Researcher: The target is an Fe-S cluster protein from the bacterial candidate phyla: MSMYREQILDHYKNPRNRGRLDDFTHYSGKVSNPLCGDEVEVWVQMSIVNCQLSNIVAIGFDGHGCAICIASASLLTEWAKEKEIQEVEQMTSETVTDLLGISLTPVRLKCALLVRDALREALSRGVIM

The starting minibinder is: PEPDDANLTPRERHRRLEEAQLRADLIYSALVNGEEPSDDELDDVAERLARAVAYSGSPGAAARVLRQLADMVAQNPGARELRRRAVRRMRARQ

Structure prediction before any mutation:
Amino acid sequence: MSMYREQILDHYKNPRNRGRLDDFTHYSGKVSNPLCGDEVEVWVQMSIVNCQLSNIVAIGFDGHGCAICIASASLLTEWAKEKEIQEVEQMTSETVTDLLGISLTPVRLKCALLVRDALREALSRGVIM
Amino acid sequence: PEPDDANLTPRERHRRLEEAQLRADLIYSALVNGEEPSDDELDDVAERLARAVAYSGSPGAAARVLRQLADMVAQNPGARELRRRAVRRMRARQ
Repeated sequence: MSMYREQILDHYKNPRNRGRLDDFTHYSGKVSNPLCGDEVEVWVQMSIVNCQLSNIVAIGFDGHGCAICIASASLLTEWAKEKEIQEVEQMTSETVTDLLGISLTPVRLKCALLVRDALREALSRGVIM
Repeated sequence: PEPDDANLTPRERHRRLEEAQLRADLIYSALVNGEEPSDDELDDVAERLARAVAYSGSPGAAARVLRQLADMVAQNPGARELRRRAVRRMRARQ
């Protein structure tokens, strides 16, 4: 457990990928958790290969949330870089909990899943013109 | 409470409350997975939570942490044993 404790705390205190991207192809809008009032948004820049979307090049997130939400957002956005769309679309709640390396109560799990939900929303909305 | 707690900015108070709650999440995970947190880990989390609640500038944030603790106690199979350990430790300190 101690290995995951330091990683999670680091990602909370020094979140990776926080901030709106200057260039992005997909945007989630604001996604919220009504139970705790957490709110996040996600920007994704996809690469284009042969006139088709290919791999995630960059991800940004922002918002206000509890520590588990922020730590999860940092870990998940790092994991999703360089992934193909199908890998991200196939992620489950277990994908997120495996990245965190911990078990959570149902309420805290919803907090941890918020950025996954936002990432799925961004990718489902299609390319921003 | 440490003397520096009285001089925290609202942002610093929020960060301490959130870190305390995250450390409580780590304790919950250890218990669910059959691990046993050390007495030092339990003391650290308890002290952080007490300070965070006492010096919270946001009643909503403090209430959220307290609800989280209630959920952790209610859903943890070892909640009774955790409470017993905490009581014994408080008595040993007096």

Where do they meet?

Modeller: Mainly along the binder's helix 2. Its L22 and L26 lie against a largely nonpolar patch that includes the target's I8, L9, Y12, A67, I68 and I102, while its Y28 and S29 meet the target loop from I102 to T105. Salt bridges pair the binder's E19, D25 and E41 with the target's K13, R108 and R5, respectively. All structures and binding effects here are computed estimates, with no experiment behind them.

Researcher: What does L22→N do?

Modeller: It is predicted to diminish binding sharply. Leucine rests against the target's I8, L9, Y12, A67 and I68, whereas with asparagine no reliable bound arrangement emerges. A polar amide is probably costly to bury among those side chains. The starting design remains the current lead.

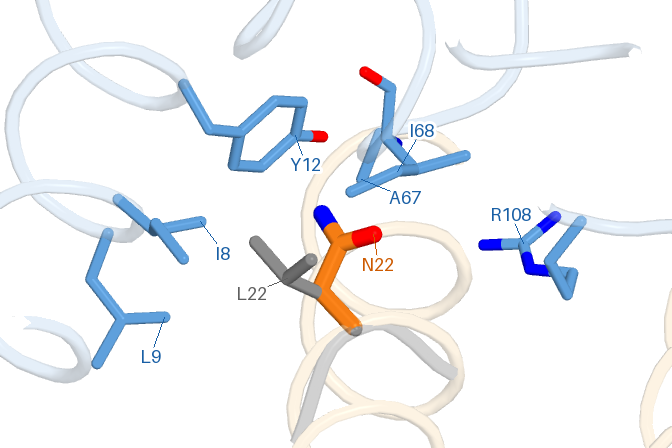
L22→N overlaid on the earlier pose near I8, L9, Y12, A67 and I68, with the old side chain gray, the new one orange and target residues blue. In every panel, a dashed line is a polar contact in that particular model; only those that persist from model to model count as bonds in the text.

Researcher: And A30→L, farther along helix 2?

Modeller: That is predicted to be harmless, but brings no gain and is not kept. Alanine has no consistent contact with the target, and leucine only grazes its R5, so the extra bulk seems to find little to do.

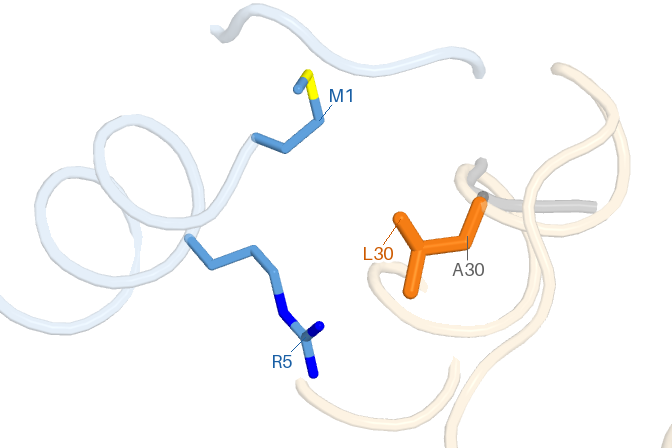
A30→L with the target's M1 and R5.

Researcher: How does Y28→R fare?

Modeller: It is predicted to boost binding, and the variant becomes the current lead. Tyrosine lies along the target's S103, L104 and T105. Arginine keeps the contact with L104 and T105 and hydrogen-bonds to the S103 backbone. Its long stem may stand in for the ring while its tip supplies a donor to the loop.

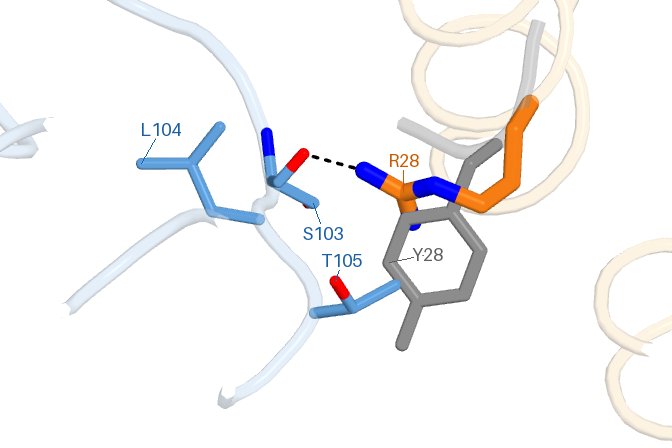
Y28→R beside the target's S103, L104 and T105.

Researcher: What about L22→V?

Modeller: It comes out far behind in the prediction. Valine still reaches the target's Y12 and A67 but loses I8, L9 and I68. The binder's E18 also loses C66 and its hydrogen bond to the A67 backbone, and the binder's L26 parts from I102. Valine is nonpolar but shorter, which suggests that reach matters here too.

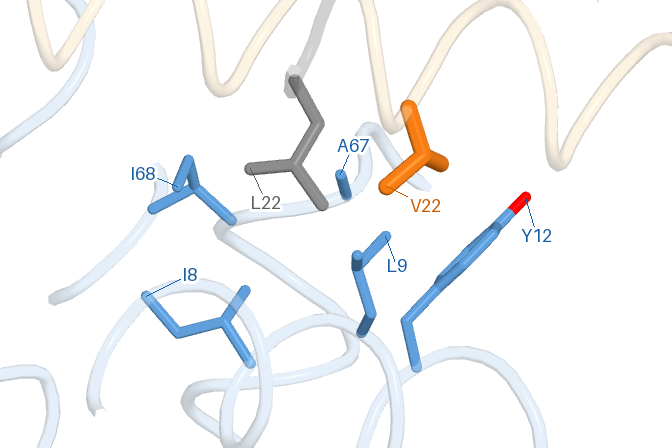
L22→V among the target's I8, L9, Y12, A67 and I68.

Researcher: Suppose Q21→W and R23→L go into helix 2 together.

Modeller: The pair is expected to hurt badly. In the current lead, Q21 just brushes the target's R108, and R23 leans on L9 near the like-charged K13. The variant has no dependable placement on the target. Tryptophan might crowd the edge, or leucine might replace arginine poorly, but the two effects cannot be separated.

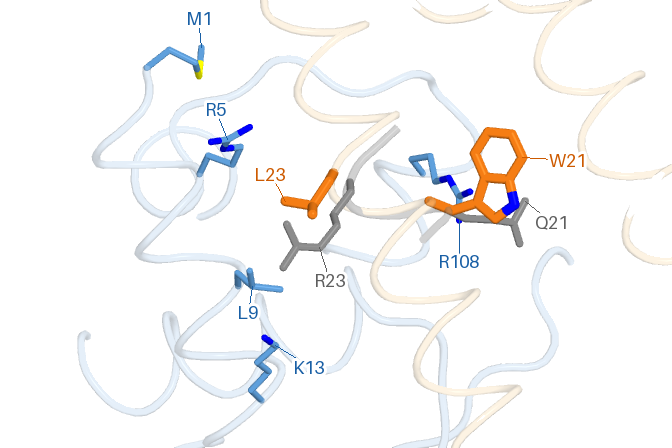
Q21→W and R23→L with the target's R5, L9, K13 and R108.

Researcher: And E18→R in helix 2, with Q68→L in helix 4?

Modeller: Together they are predicted to be harmful. Glutamate touches the target's C66 and hydrogen-bonds to the A67 backbone, while arginine merely skims Y12. Leucine gives up glutamine's faint contact with R108, and the binder's S29 loses its contact with I102. Arginine's side chain cannot accept a hydrogen bond as glutamate's can, a plausible cause, though neither swap is seen alone.

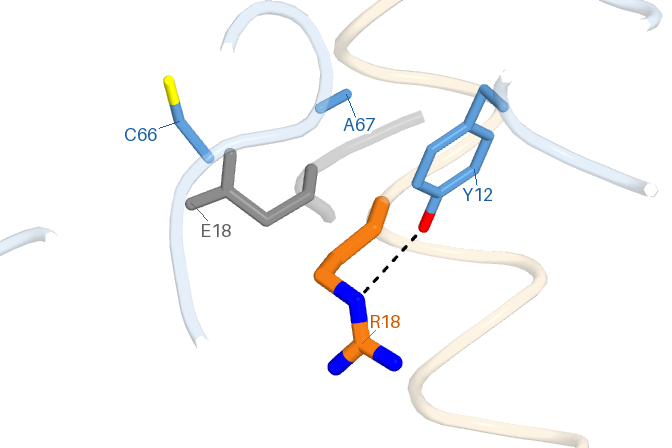
E18→R near the target's Y12, C66 and A67.

Researcher: What happens with Q21→E plus L22→I?

Modeller: This variant falls far behind in the prediction. Glutamate loses the marginal contact with the target's R108, and isoleucine retains only A67 from leucine's patch. The binder's E18 and L26 lose the same contacts as they do with valine at 22. Both valine and isoleucine branch close to the backbone, so shape may be the problem, although Q21→E could contribute.

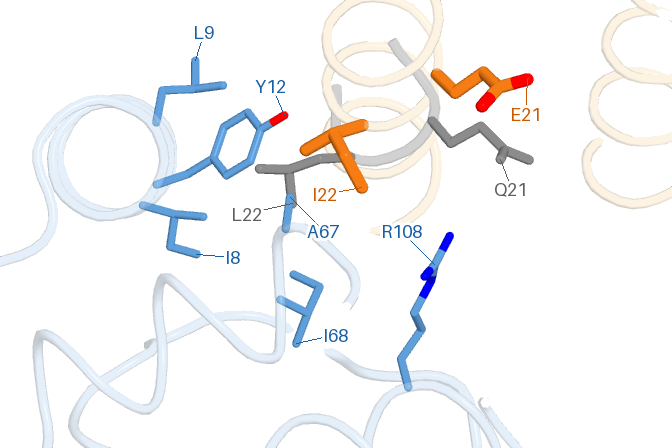
Q21→E and L22→I with the target's I8, L9, Y12, A67, I68 and R108.

Researcher: One helical turn along, what does L26→Y do?

Modeller: It is predicted to diminish binding greatly. Leucine nestles against the target's R5, I8, L9 and I102. Tyrosine loses I8, keeps the others and hydrogen-bonds to the R5 backbone. Nearby, the binder's E18 gains contact with Y12 and its R28 bonds to the L104 backbone, but its L22 loses Y12 and its R23 leaves L9 and K13. The large ring seems to shift the helix at a cost the new bonds do not repay.

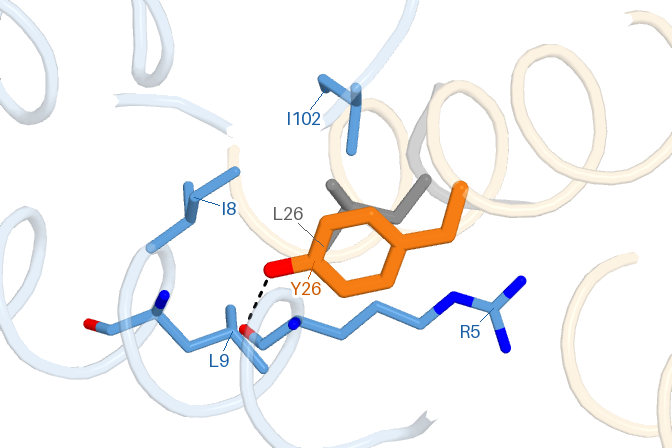
L26→Y among the target's R5, I8, L9 and I102.

Researcher: And L26→I?

Modeller: That is expected to help, and it joins R28 in the current lead. Isoleucine touches the same target residues, R5, I8, L9 and I102, while the binder's R28 picks up a further hydrogen bond to S103. A similarly sized aliphatic group may seat the helix a little differently, but the contacts at 26 do not themselves explain the gain.

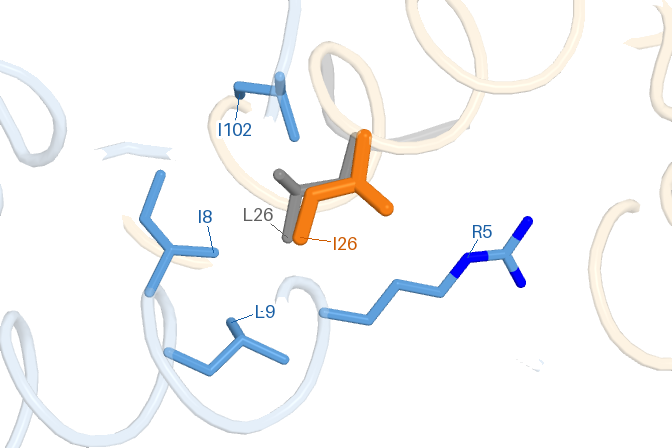
L26→I among the target's R5, I8, L9 and I102.

Researcher: How does R23→Y compare?

Modeller: It is predicted to be harmful. Tyrosine keeps arginine's contact with the target's L9 and removes the positive charge near K13, and the backbone of the binder's R15 gains a hydrogen bond to Y12. Those changes look favorable, so the contacts leave this result unexplained.

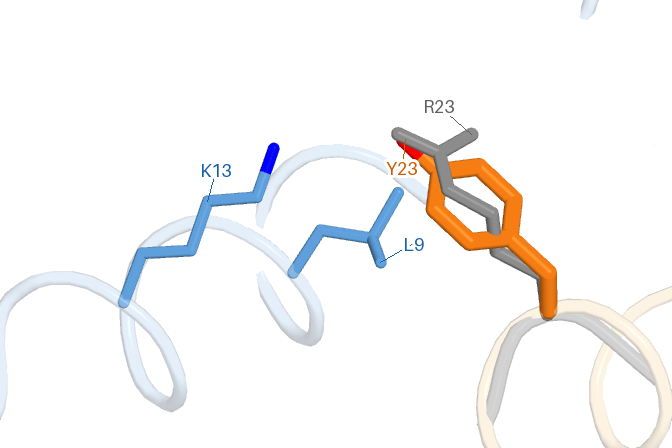
R23→Y beside the target's L9 and K13.

Researcher: What about P3→E in helix 1, together with R28→Y?

Modeller: The combination comes out ahead in the prediction and becomes the current lead, retaining I26. Neither proline nor glutamate at 3 makes lasting contact with the target. Tyrosine gives up arginine's hydrogen bonds to S103 and lies along S103, L104 and T105. The binder's D25 gains contact with L104, and its S29 and V32 with S103, though its I26 loses I102. Broader contact with the loop may help, but arginine beats tyrosine in the earlier comparison, so this variant cannot establish which swap is responsible.

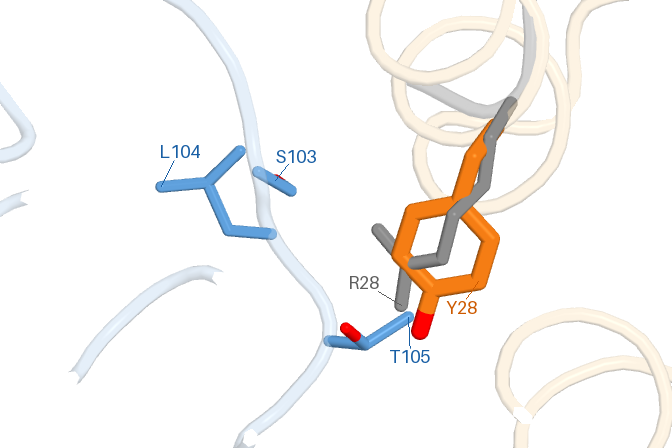
R28→Y beside the target's S103, L104 and T105.

Researcher: What does L22→W give?

Modeller: It is expected to hurt severely. In the current lead, leucine fits against the target's I8, L9, Y12 and A67, and with tryptophan the binder finds no convincing position. The ring is probably too large for a spot that seems to demand leucine's shape as well as its nonpolar character.

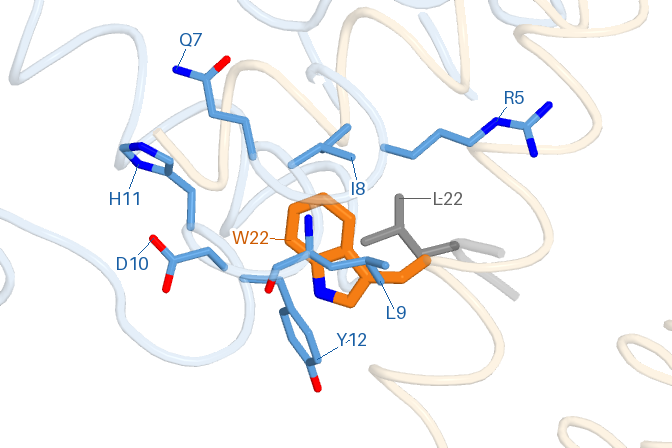
L22→W overlaid on the earlier pose near the target's I8, L9, H11 and Y12.

Researcher: And E41→V in helix 3, with M72→F in helix 4?

Modeller: They are predicted to be very harmful. E41 touches the target's M1 and forms a salt bridge with R5, while M72 only grazes T105. With both swaps, the binding geometry becomes uncertain. Valine cannot make that salt bridge, and phenylalanine might disturb the binder's own packing, so either could be at fault.

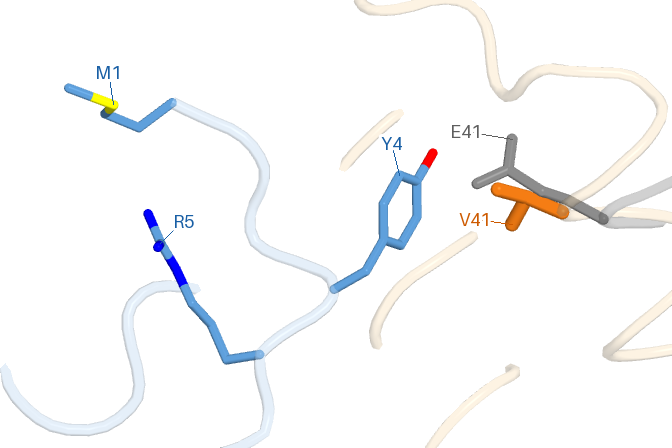
E41→V near the target's M1, Y4 and R5.

Researcher: Back in helix 2, how do R23→E and S29→K fare?

Modeller: They come out far behind in the prediction. R23 rests on the target's L9 near K13, and S29 sits against I102 and S103, hydrogen-bonding to the S103 backbone. The variant yields no trustworthy complex. Glutamate might be expected to suit K13, but lysine may be too long for serine's close fit. Neither swap can be blamed separately.

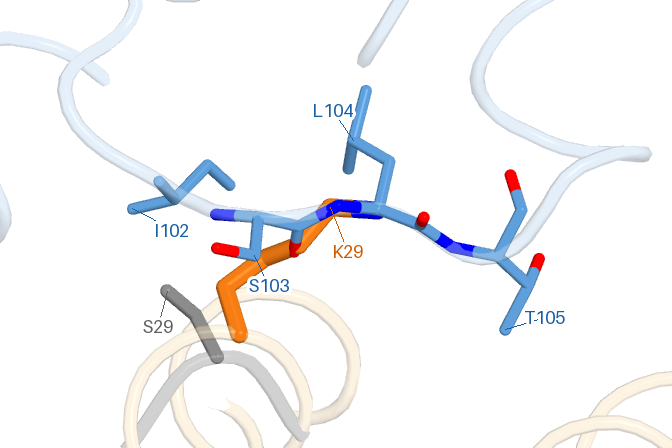
S29→K overlaid on the earlier pose beside the target's I102, S103, L104 and T105.

Researcher: What about Y28→H?

Modeller: It is predicted to diminish binding. Tyrosine spans the target's S103, L104 and T105, but histidine reaches only T105, and the binder's Q75 in helix 4 loses P106. The smaller ring probably covers too little of a loop that both tyrosine and arginine can reach along.

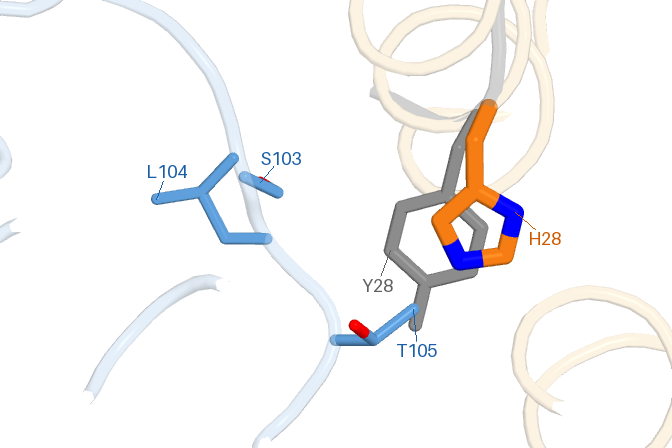
Y28→H beside the target's S103, L104 and T105.

Researcher: And I26→L?

Modeller: It is predicted to leave binding about the same, so I26 stays. Isoleucine touches the target's R5, I8 and L9, and leucine trades I8 for I102. Isoleucine's earlier advantage therefore seems to depend on the surrounding sequence.

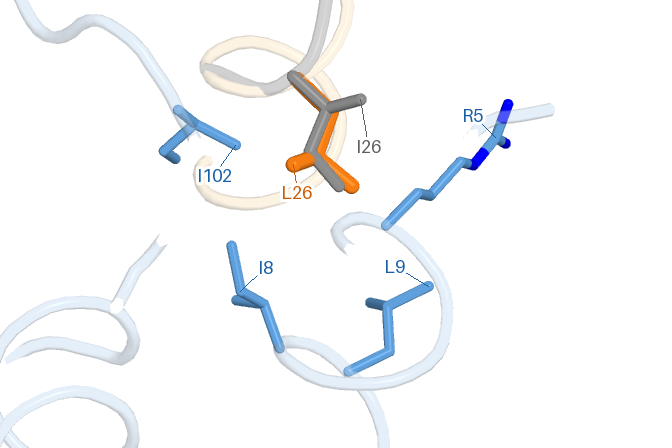
I26→L among the target's R5, I8, L9 and I102.

Researcher: Which design is best overall?

Modeller: The one carrying P3→E and L26→I, with tyrosine restored at 28: PEEDDANLTPRERHRRLEEAQLRADIIYSALVNGEEPSDDELDDVAERLARAVAYSGSPGAAARVLRQLADMVAQNPGARELRRRAVRRMRARQ

It comes out far ahead of the start in the prediction, with a confidently modelled interface. The I26→L variant does about as well and differs from the start only by P3→E, which points to that swap as a contributor. Any benefit is presumably indirect, since the contacts do not account for it.

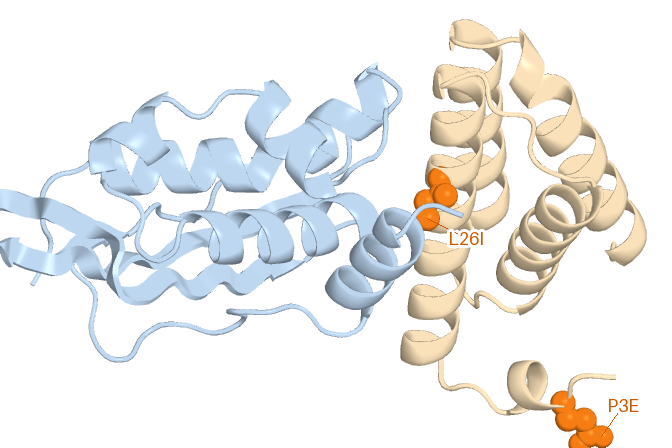
The final complex, with the target pale blue, the binder pale orange and the side chains that differ from the start as orange spheres.

Researcher: So what does this target want from a binder?

Modeller: The predictions favor a helix that sets leucine at 22 against the target's I8, L9, Y12 and A67, with isoleucine or leucine at 26 beside R5 and L9. Position 28 does best with a long side chain, tyrosine or arginine, running along S103 to T105. Arginine at 23 is preferred to tyrosine despite the nearby K13.

Around that core, the best model uses the binder's E18 and S29 for hydrogen bonds to the target backbone, and its E19, D25, E35 and E41 for salt bridges to K13, R108 and R5. Keeping them is the cautious choice, though none is swapped alone. The predictions weigh most clearly against polar, shorter or much bulkier residues at 22, tyrosine at 26 and histidine at 28.